Shaping a nanobody against an XRE-family regulator

The starting design was a nanobody that sat against a largely helical, charged surface of a Neobacillus transcriptional regulator with an XRE-family helix-turn-helix domain. The structures and outcomes described here all came from computation, and none was measured in the laboratory.

Target sequence: MTEAKKDTYIGTGLRRLRKERGWTQEELAGKSKLEPRTIQKLESNENTPTLNTICSLAESFEMEHWEFLKNIKDEMVYRYAEKKHPKS

Starting nanobody: QVQLQESGGGLVQAGESLRLSCAASGGTLSNYIMGWFRQAPGKEREFVASILWSKGSTYAMDFVKGRFTISRDNSKNTLYLQMNSLKPEDTAVYYCAAVNIDDSDDSAELYDYWGQGTQVTVSS

This is the structural model for those sequences.
Amino acid sequence: MTEAKKDTYIGTGLRRLRKERGWTQEELAGKSKLEPRTIQKLESNENTPTLNTICSLAESFEMEHWEFLKNIKDEMVYRYAEKKHPKS
Amino acid sequence: QVQLQESGGGLVQAGESLRLSCAASGGTLSNYIMGWFRQAPGKEREFVASILWSKGSTYAMDFVKGRFTISRDNSKNTLYLQMNSLKPEDTAVYYCAAVNIDDSDDSAELYDYWGQGTQVTVSS
Repeated sequence: MTEAKKDTYIGTGLRRLRKERGWTQEELAGKSKLEPRTIQKLESNENTPTLNTICSLAESFEMEHWEFLKNIKDEMVYRYAEKKHPKS
Repeated sequence: QVQLQESGGGLVQAGESLRLSCAASGGTLSNYIMGWFRQAPGKEREFVASILWSKGSTYAMDFVKGRFTISRDNSKNTLYLQMNSLKPEDTAVYYCAAVNIDDSDDSAELYDYWGQGTQVTVSS
């Protein structure tokens, strides 16, 4: 397969929105009904979010998911995953 | 290093207004969130309001919503908290604080830089 898969990360914007509200990661986890470790990994750009995760986060900030995504769009990180076949 | 100094605290009667200022020095604020916290005697420090310095967007907790307004003057590197309709329960030491948006540490204080605080006392 030659197509590059784009991974989209939301960590920088998520952290900003949380800090703007004076919330700990644990408080955001409680509000979004996610585990604190999930919040940690999202904020560190280790995991990509599912749509359900985005909707749960947006609800915590009293936003629709499209408003949430628009708010953080300039802080998103994109990585293109390409598989390279080992030469042996 | 960002250094923060609060001023404008004092003794006022319930229903009156007070404006706090926080002068920032030692760095630029363009990548920072600045905020106000308060601590009443015998209670834990609590978040009051914040402003994203670059864009000026603000957030305030429900217990002060409509009464307190956070703002900034970029040319003076100064954060403000306009406190209207003050109540005795607003009596606290008020702290100015700052955090870098890109800082990945989530300390117990939530923000990295803190002023020394200014006392606000609201008598009934």

Residues are numbered sequentially along each chain, without an antibody numbering scheme. The binder's I33 in CDR1, S50, L52 and Y59 in CDR2, and V99 and I101 in CDR3 gathered around the target's helical R16, K19, E20 and R21. Framework F47 lay against the target's R21 and G22, while L110 in CDR3 covered the target loop G22, W23 and T24.

Round 1 combined S57->T and Y59->G in CDR2 with Y111->W in CDR3. S57 had grazed the target's E20, Y59 had rested on R21, and Y111 had hydrogen-bonded to the backbone of K19. Predicted binding was greatly reduced, and no reliable pose emerged. Losing the ring at 59 or the hydroxyl at 111 may have mattered, but the effects could not be separated.

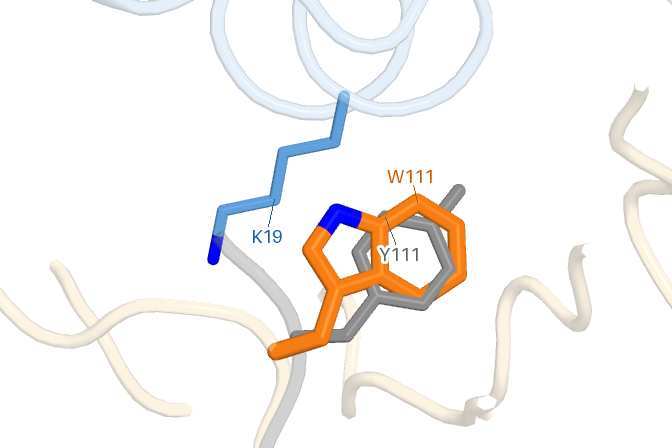
Y111->W overlaid on the earlier pose near the target's K19, with the old side chain gray, the new one orange and target residues blue. Dashes in these pictures mark polar contacts in a single prediction; the text goes by what most predictions agree on, which may be fewer bonds.

Round 2 made the single substitution I101->Y in CDR3, where isoleucine had leaned on the target's R16. Predicted binding improved, and this became the current lead. Tyrosine kept R16, reached T12 and formed a backbone hydrogen bond to R15. The binder's D103 moved its backbone bond from the target's K19 to R15, and L110 gained one to K19. The broad ring probably covered more of the helix and helped reseat the loop.

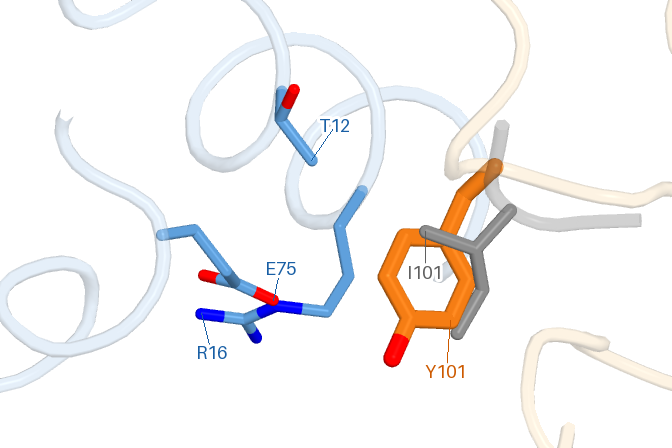
I101->Y with the target's T12, R16 and E75.

In round 3, L52->M and Y59->D in CDR2 accompanied Y101->M. The original residues had contacted the target's R16, R21, and the T12/R15/R16 patch, respectively. The calculation strongly disfavored the variant and could not place it with confidence. Aspartate might seem a natural partner for arginine, but it offers little of a tyrosine's packing surface, and both tyrosines had gone at once.

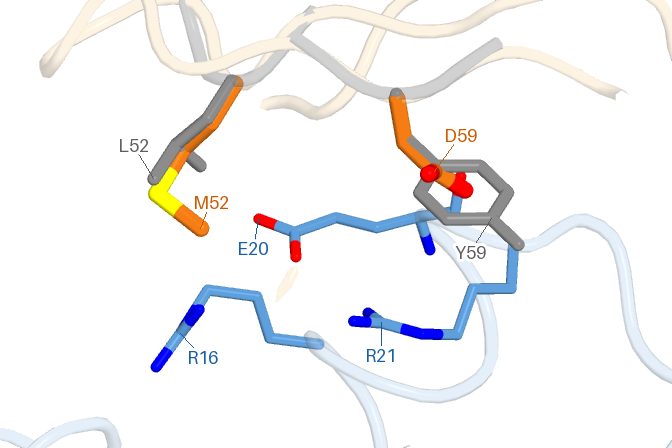
Y59->D and L52->M superimposed on the earlier pose, with the target's R16, E20 and R21.

Round 4 tested L110->G, removing the CDR3 side chain that lay over the target's G22, W23 and T24. The predicted effect was negative. Glycine kept the backbone bond to K19 but lost the loop packing, and the binder's D103 lost its bond to R15. New contacts from the binder's D106 to R15 and A108 to Q25 apparently did not make up for the uncovered surface and a more flexible backbone.

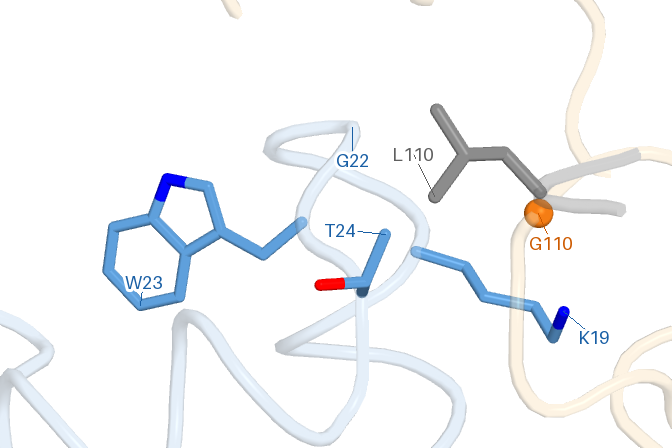
L110->G beside the target's K19, G22, W23 and T24.

Round 5 brought together I33->G, L52->W and Y111->A, one in each CDR. I33 had spanned the target's R16, K19 and E20, L52 had touched R16, and Y111 had bonded to the K19 backbone. The variant came out far behind in the prediction, with no dependable pose. Shrinking central side chains while enlarging another plausibly spoiled the fit around the helix.

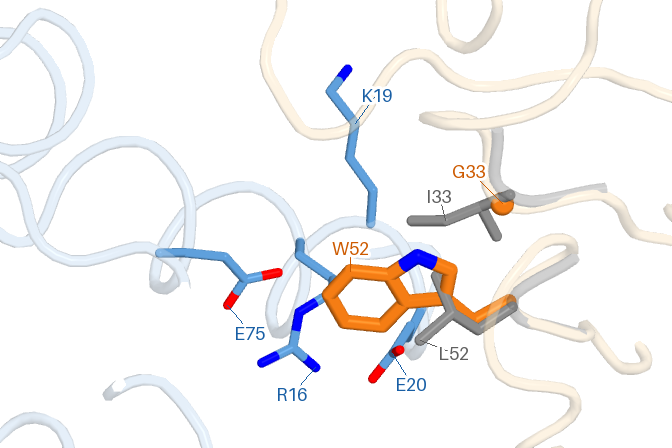
I33->G and L52->W laid onto the earlier pose, with the target's R16, K19, E20 and E75.

Round 6 joined L52->I in CDR2 to Y101->A and S104->E in CDR3. L52 and Y101 had shared the target's R16, with Y101 also meeting T12 and R15, while S104 had only brushed R15. The set was predicted to destabilize the complex severely, and its placement was uncertain. Alanine could hardly have replaced the ring's coverage, although the other substitutions may have contributed.

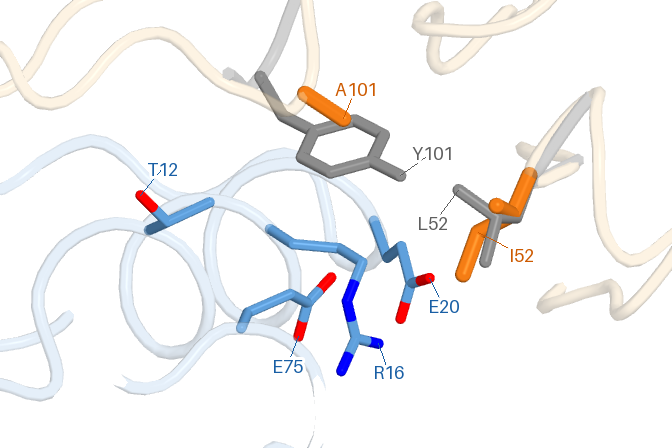
Y101->A and L52->I overlaid on the earlier pose near the target's T12, R16, E20 and E75.

The substitutions in round 7 were K55->R in CDR2, Y101->V and S104->T. K55 had made no steady contact, Y101 had occupied the target's T12/R15/R16 patch, and S104 had sat at the edge of R15. Predicted binding fell sharply. R55 formed a salt bridge with the target's E75, though close to the like-charged R16. V101 and T104 made only glancing contacts, and the backbone bond to K19 shifted from the binder's L110 back to D103. Lost packing at 101 was the likeliest cause.

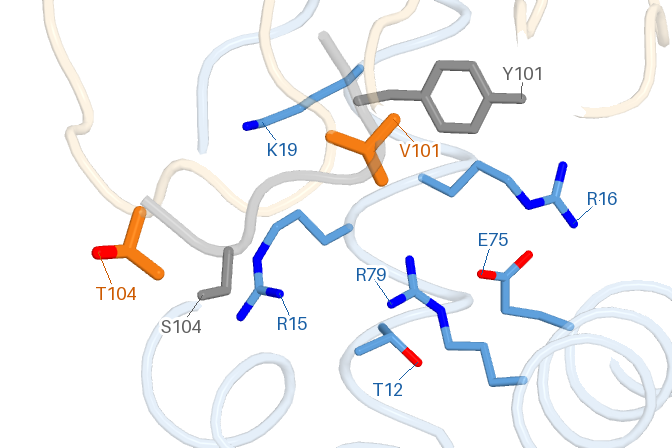
Y101->V and S104->T with the target's T12, R15, R16, K19, E75 and R79.

Round 8 altered CDR3 through Y101->S, D103->N and E109->P. Y101 had covered the target's T12 and R16, both it and D103 had made backbone bonds to R15, and E109 had skimmed K19. The predicted effect was strongly negative, and no trustworthy pose resulted. Serine retained a hydroxyl without the ring's reach, and proline may have distorted the loop.

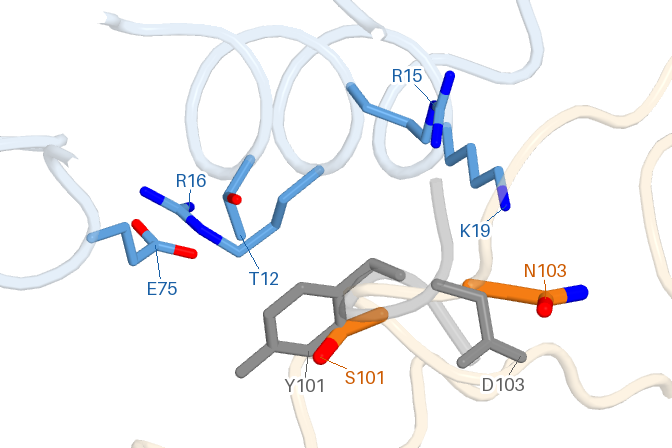
Y101->S and D103->N near the target's T12, R15, R16, K19 and E75.

Round 9 introduced L52->K, along with D102->Q and D106->Q in CDR3. L52 had rested on the target's R16, and D102 had lightly touched T12 and R15. D106 had formed salt bridges with R18 and K19 and lain against Q25, near the like-charged E43. The calculation heavily disfavored this combination and left its position unresolved. Adding a positive charge and removing acids probably suited this basic helix poorly.

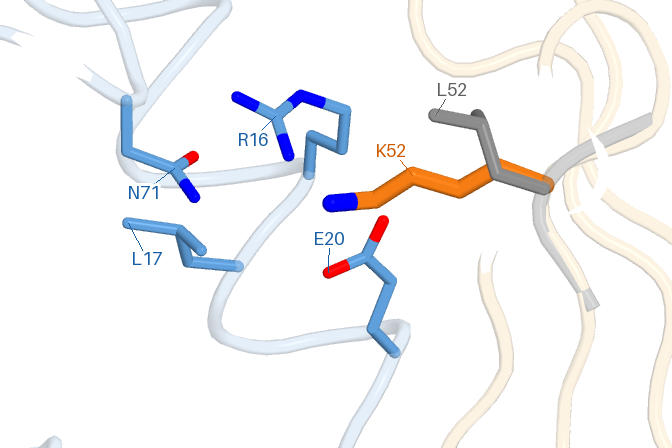
L52->K superimposed on the earlier pose, with the target's R16, L17, E20 and N71.

In round 10 the substitutions were L52->I, Y101->L and S104->D, at positions that had met the target's R16, the T12/R15/R16 patch and the fringe of R15, respectively. Predicted binding was much reduced. I52 contacted R16 and E20, but L101 kept only R16, D104 scarcely reached R15, and the binder's I33 lost R16. Hydrophobicity alone at 101 seemed insufficient, though that change was not isolated.

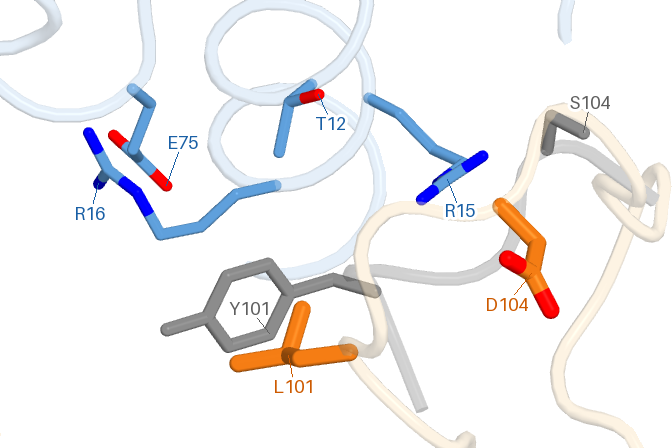
Y101->L and S104->D with the target's T12, R15, R16 and E75.

Round 11 combined M34->L in CDR1 with D102->S and S104->T. M34 had no steady target contact, D102 had grazed the target's T12 and R15, and S104 had grazed R15. The variant came out ahead in the prediction and became the current lead, carrying all three forward. T104 now packed against R15, while L34 and S102 engaged the target no more than their predecessors. Threonine's extra methyl group may have helped, but it had made little contact in round 7, and the credit belonged to the set.

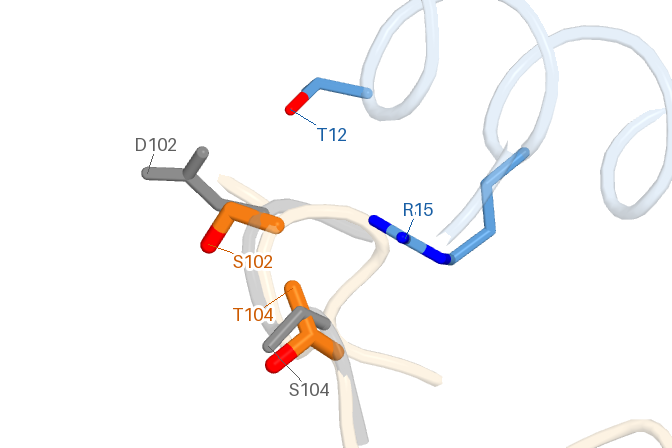
D102->S and S104->T beside the target's T12 and R15.

Round 12 tried K55->R alone, replacing a CDR2 lysine that had no lasting target contact. Predicted binding was essentially unchanged, so the current lead stayed. Arginine formed a salt bridge with the target's E75 and a hydrogen bond to the N71 backbone, and the binder's L52 gained E20. Repulsion from the nearby target R16 may have offset these gains.

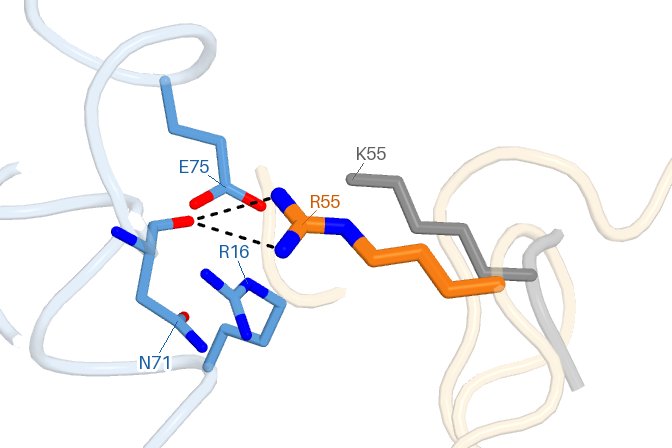
K55->R with the target's R16, N71 and E75.

Round 13 made N31->D in CDR1, K55->R and L110->P. Neither N31 nor K55 had held a steady contact, whereas L110 had covered the target's G22, W23 and T24 and made a backbone bond to K19. The set was predicted to stabilize the complex and was adopted as the current lead. D31 formed salt bridges with the target's R79 and K87. R55 paired with E75, still near R16, and joined the binder's S54 against Y78, while Y101 gained packing and a hydrogen bond with E75. P110 gave up W23 but kept the other contacts. A wider grip on the target's C-terminal region was a plausible explanation, although no substitution could be credited individually.

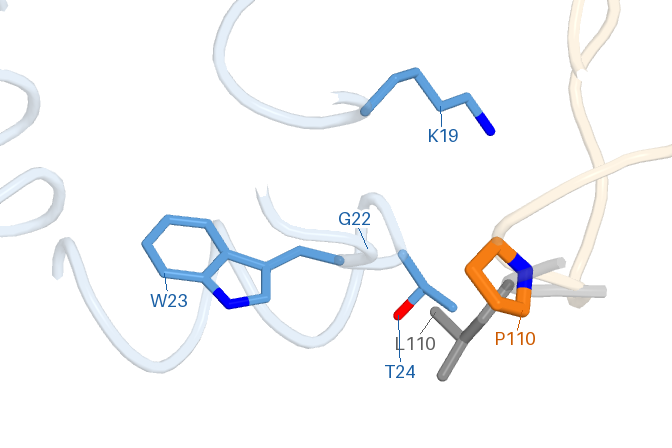
L110->P against the target's K19, G22, W23 and T24.

Round 14 combined Y59->N in CDR2 with V99->K and D103->E in CDR3. Y59 had lain on the target's R21, V99 had lain on K19, and D103 had made a backbone bond to R15. This variant fell far behind in the prediction and had no convincing pose. Placing lysine against lysine and removing the ring from R21 were both possible causes.

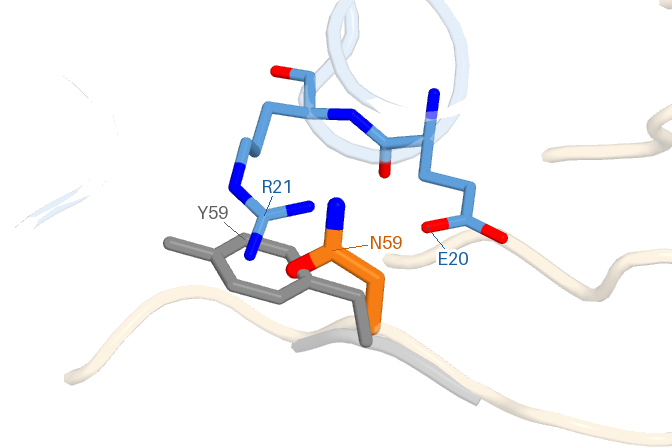
Y59->N laid onto the earlier pose near the target's E20 and R21.

Round 15 tested R55->G, N100->D and Y101->I. R55 had engaged the target's E75 and Y78, and N100 in CDR3 had brushed R15. Y101 had packed against T12, R16 and E75 and hydrogen-bonded to R15, E75 and R79. The predicted loss of binding was large. G55 made no steady contact, D100 remained peripheral, and I101 kept only R15 and R16. The binder also lost the contacts of D31 with R79, I33 with R16 and S54 with Y78, suggesting that the wider grip had loosened.

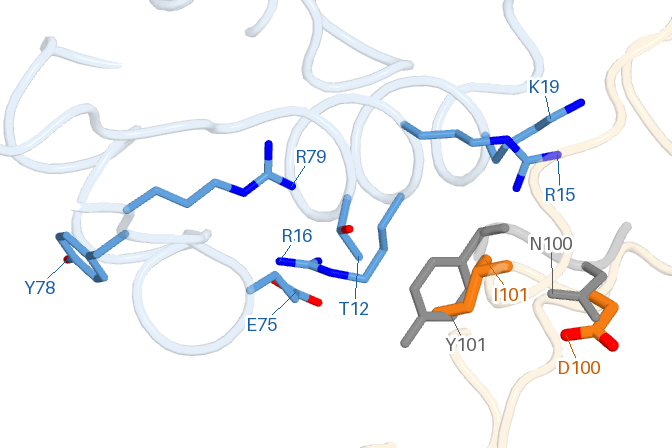
Y101->I and N100->D with the target's T12, R15, R16, K19, E75, Y78 and R79.

Round 16 made only D106->L, at a CDR3 position that in the current lead just grazed the target's Q25. The calculation strongly disfavored it. Leucine packed against the target's S44, but the binder's D31 lost R79, and S54 and R55 both lost Y78. The local contacts did not explain so large an effect, though the acid may have helped orient the loop near the basic helix.

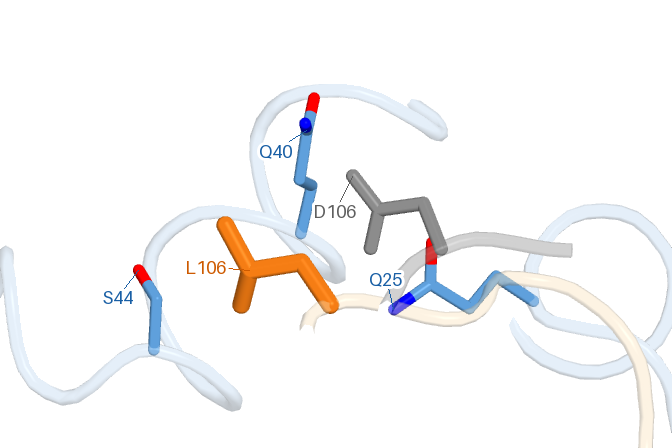
D106->L with the target's Q25, Q40 and S44.

The best design overall was that of round 13, far ahead of the start in predicted binding and with a confidently modelled interface. It carried N31->D, M34->L, K55->R, I101->Y, D102->S, S104->T and L110->P.

Final nanobody: QVQLQESGGGLVQAGESLRLSCAASGGTLSDYILGWFRQAPGKEREFVASILWSRGSTYAMDFVKGRFTISRDNSKNTLYLQMNSLKPEDTAVYYCAAVNYSDTDDSAEPYDYWGQGTQVTVSS

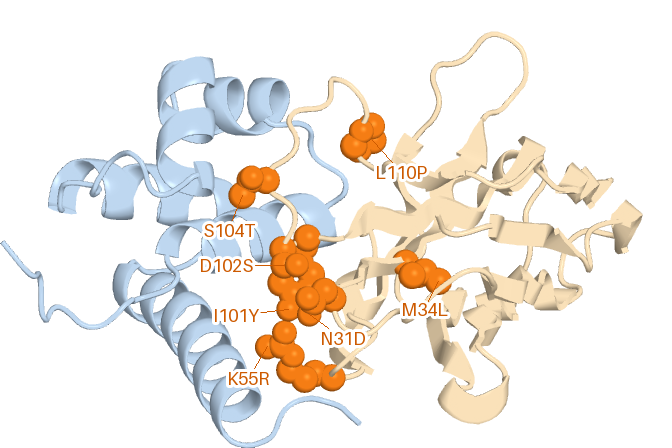
The whole final complex, with the target pale blue, the binder pale orange and side chains that differ from the start shown as orange spheres.

The predictions favored a binder that covered the target's R15 to T24 stretch and extended to E75, Y78, R79 and K87. Tyrosine at binder position 101 had the clearest support, since it improved predicted binding alone and every combination replacing it fell far behind. Aliphatic I33, L52 and V99, aromatic F47 and Y59, and the hydrogen bonds of S50 and Y111 formed the rest of the core, although none was tested singly. Position 110 suited leucine or, in combination, proline over the target loop. An acid at 31 and arginine at 55 belonged to the favored set, though that arginine brought no gain alone. The calculations argued against glycine at 110 and leucine in place of D106 and, less directly, against shrinking the core side chains or adding lysines beside the target's R16 and K19.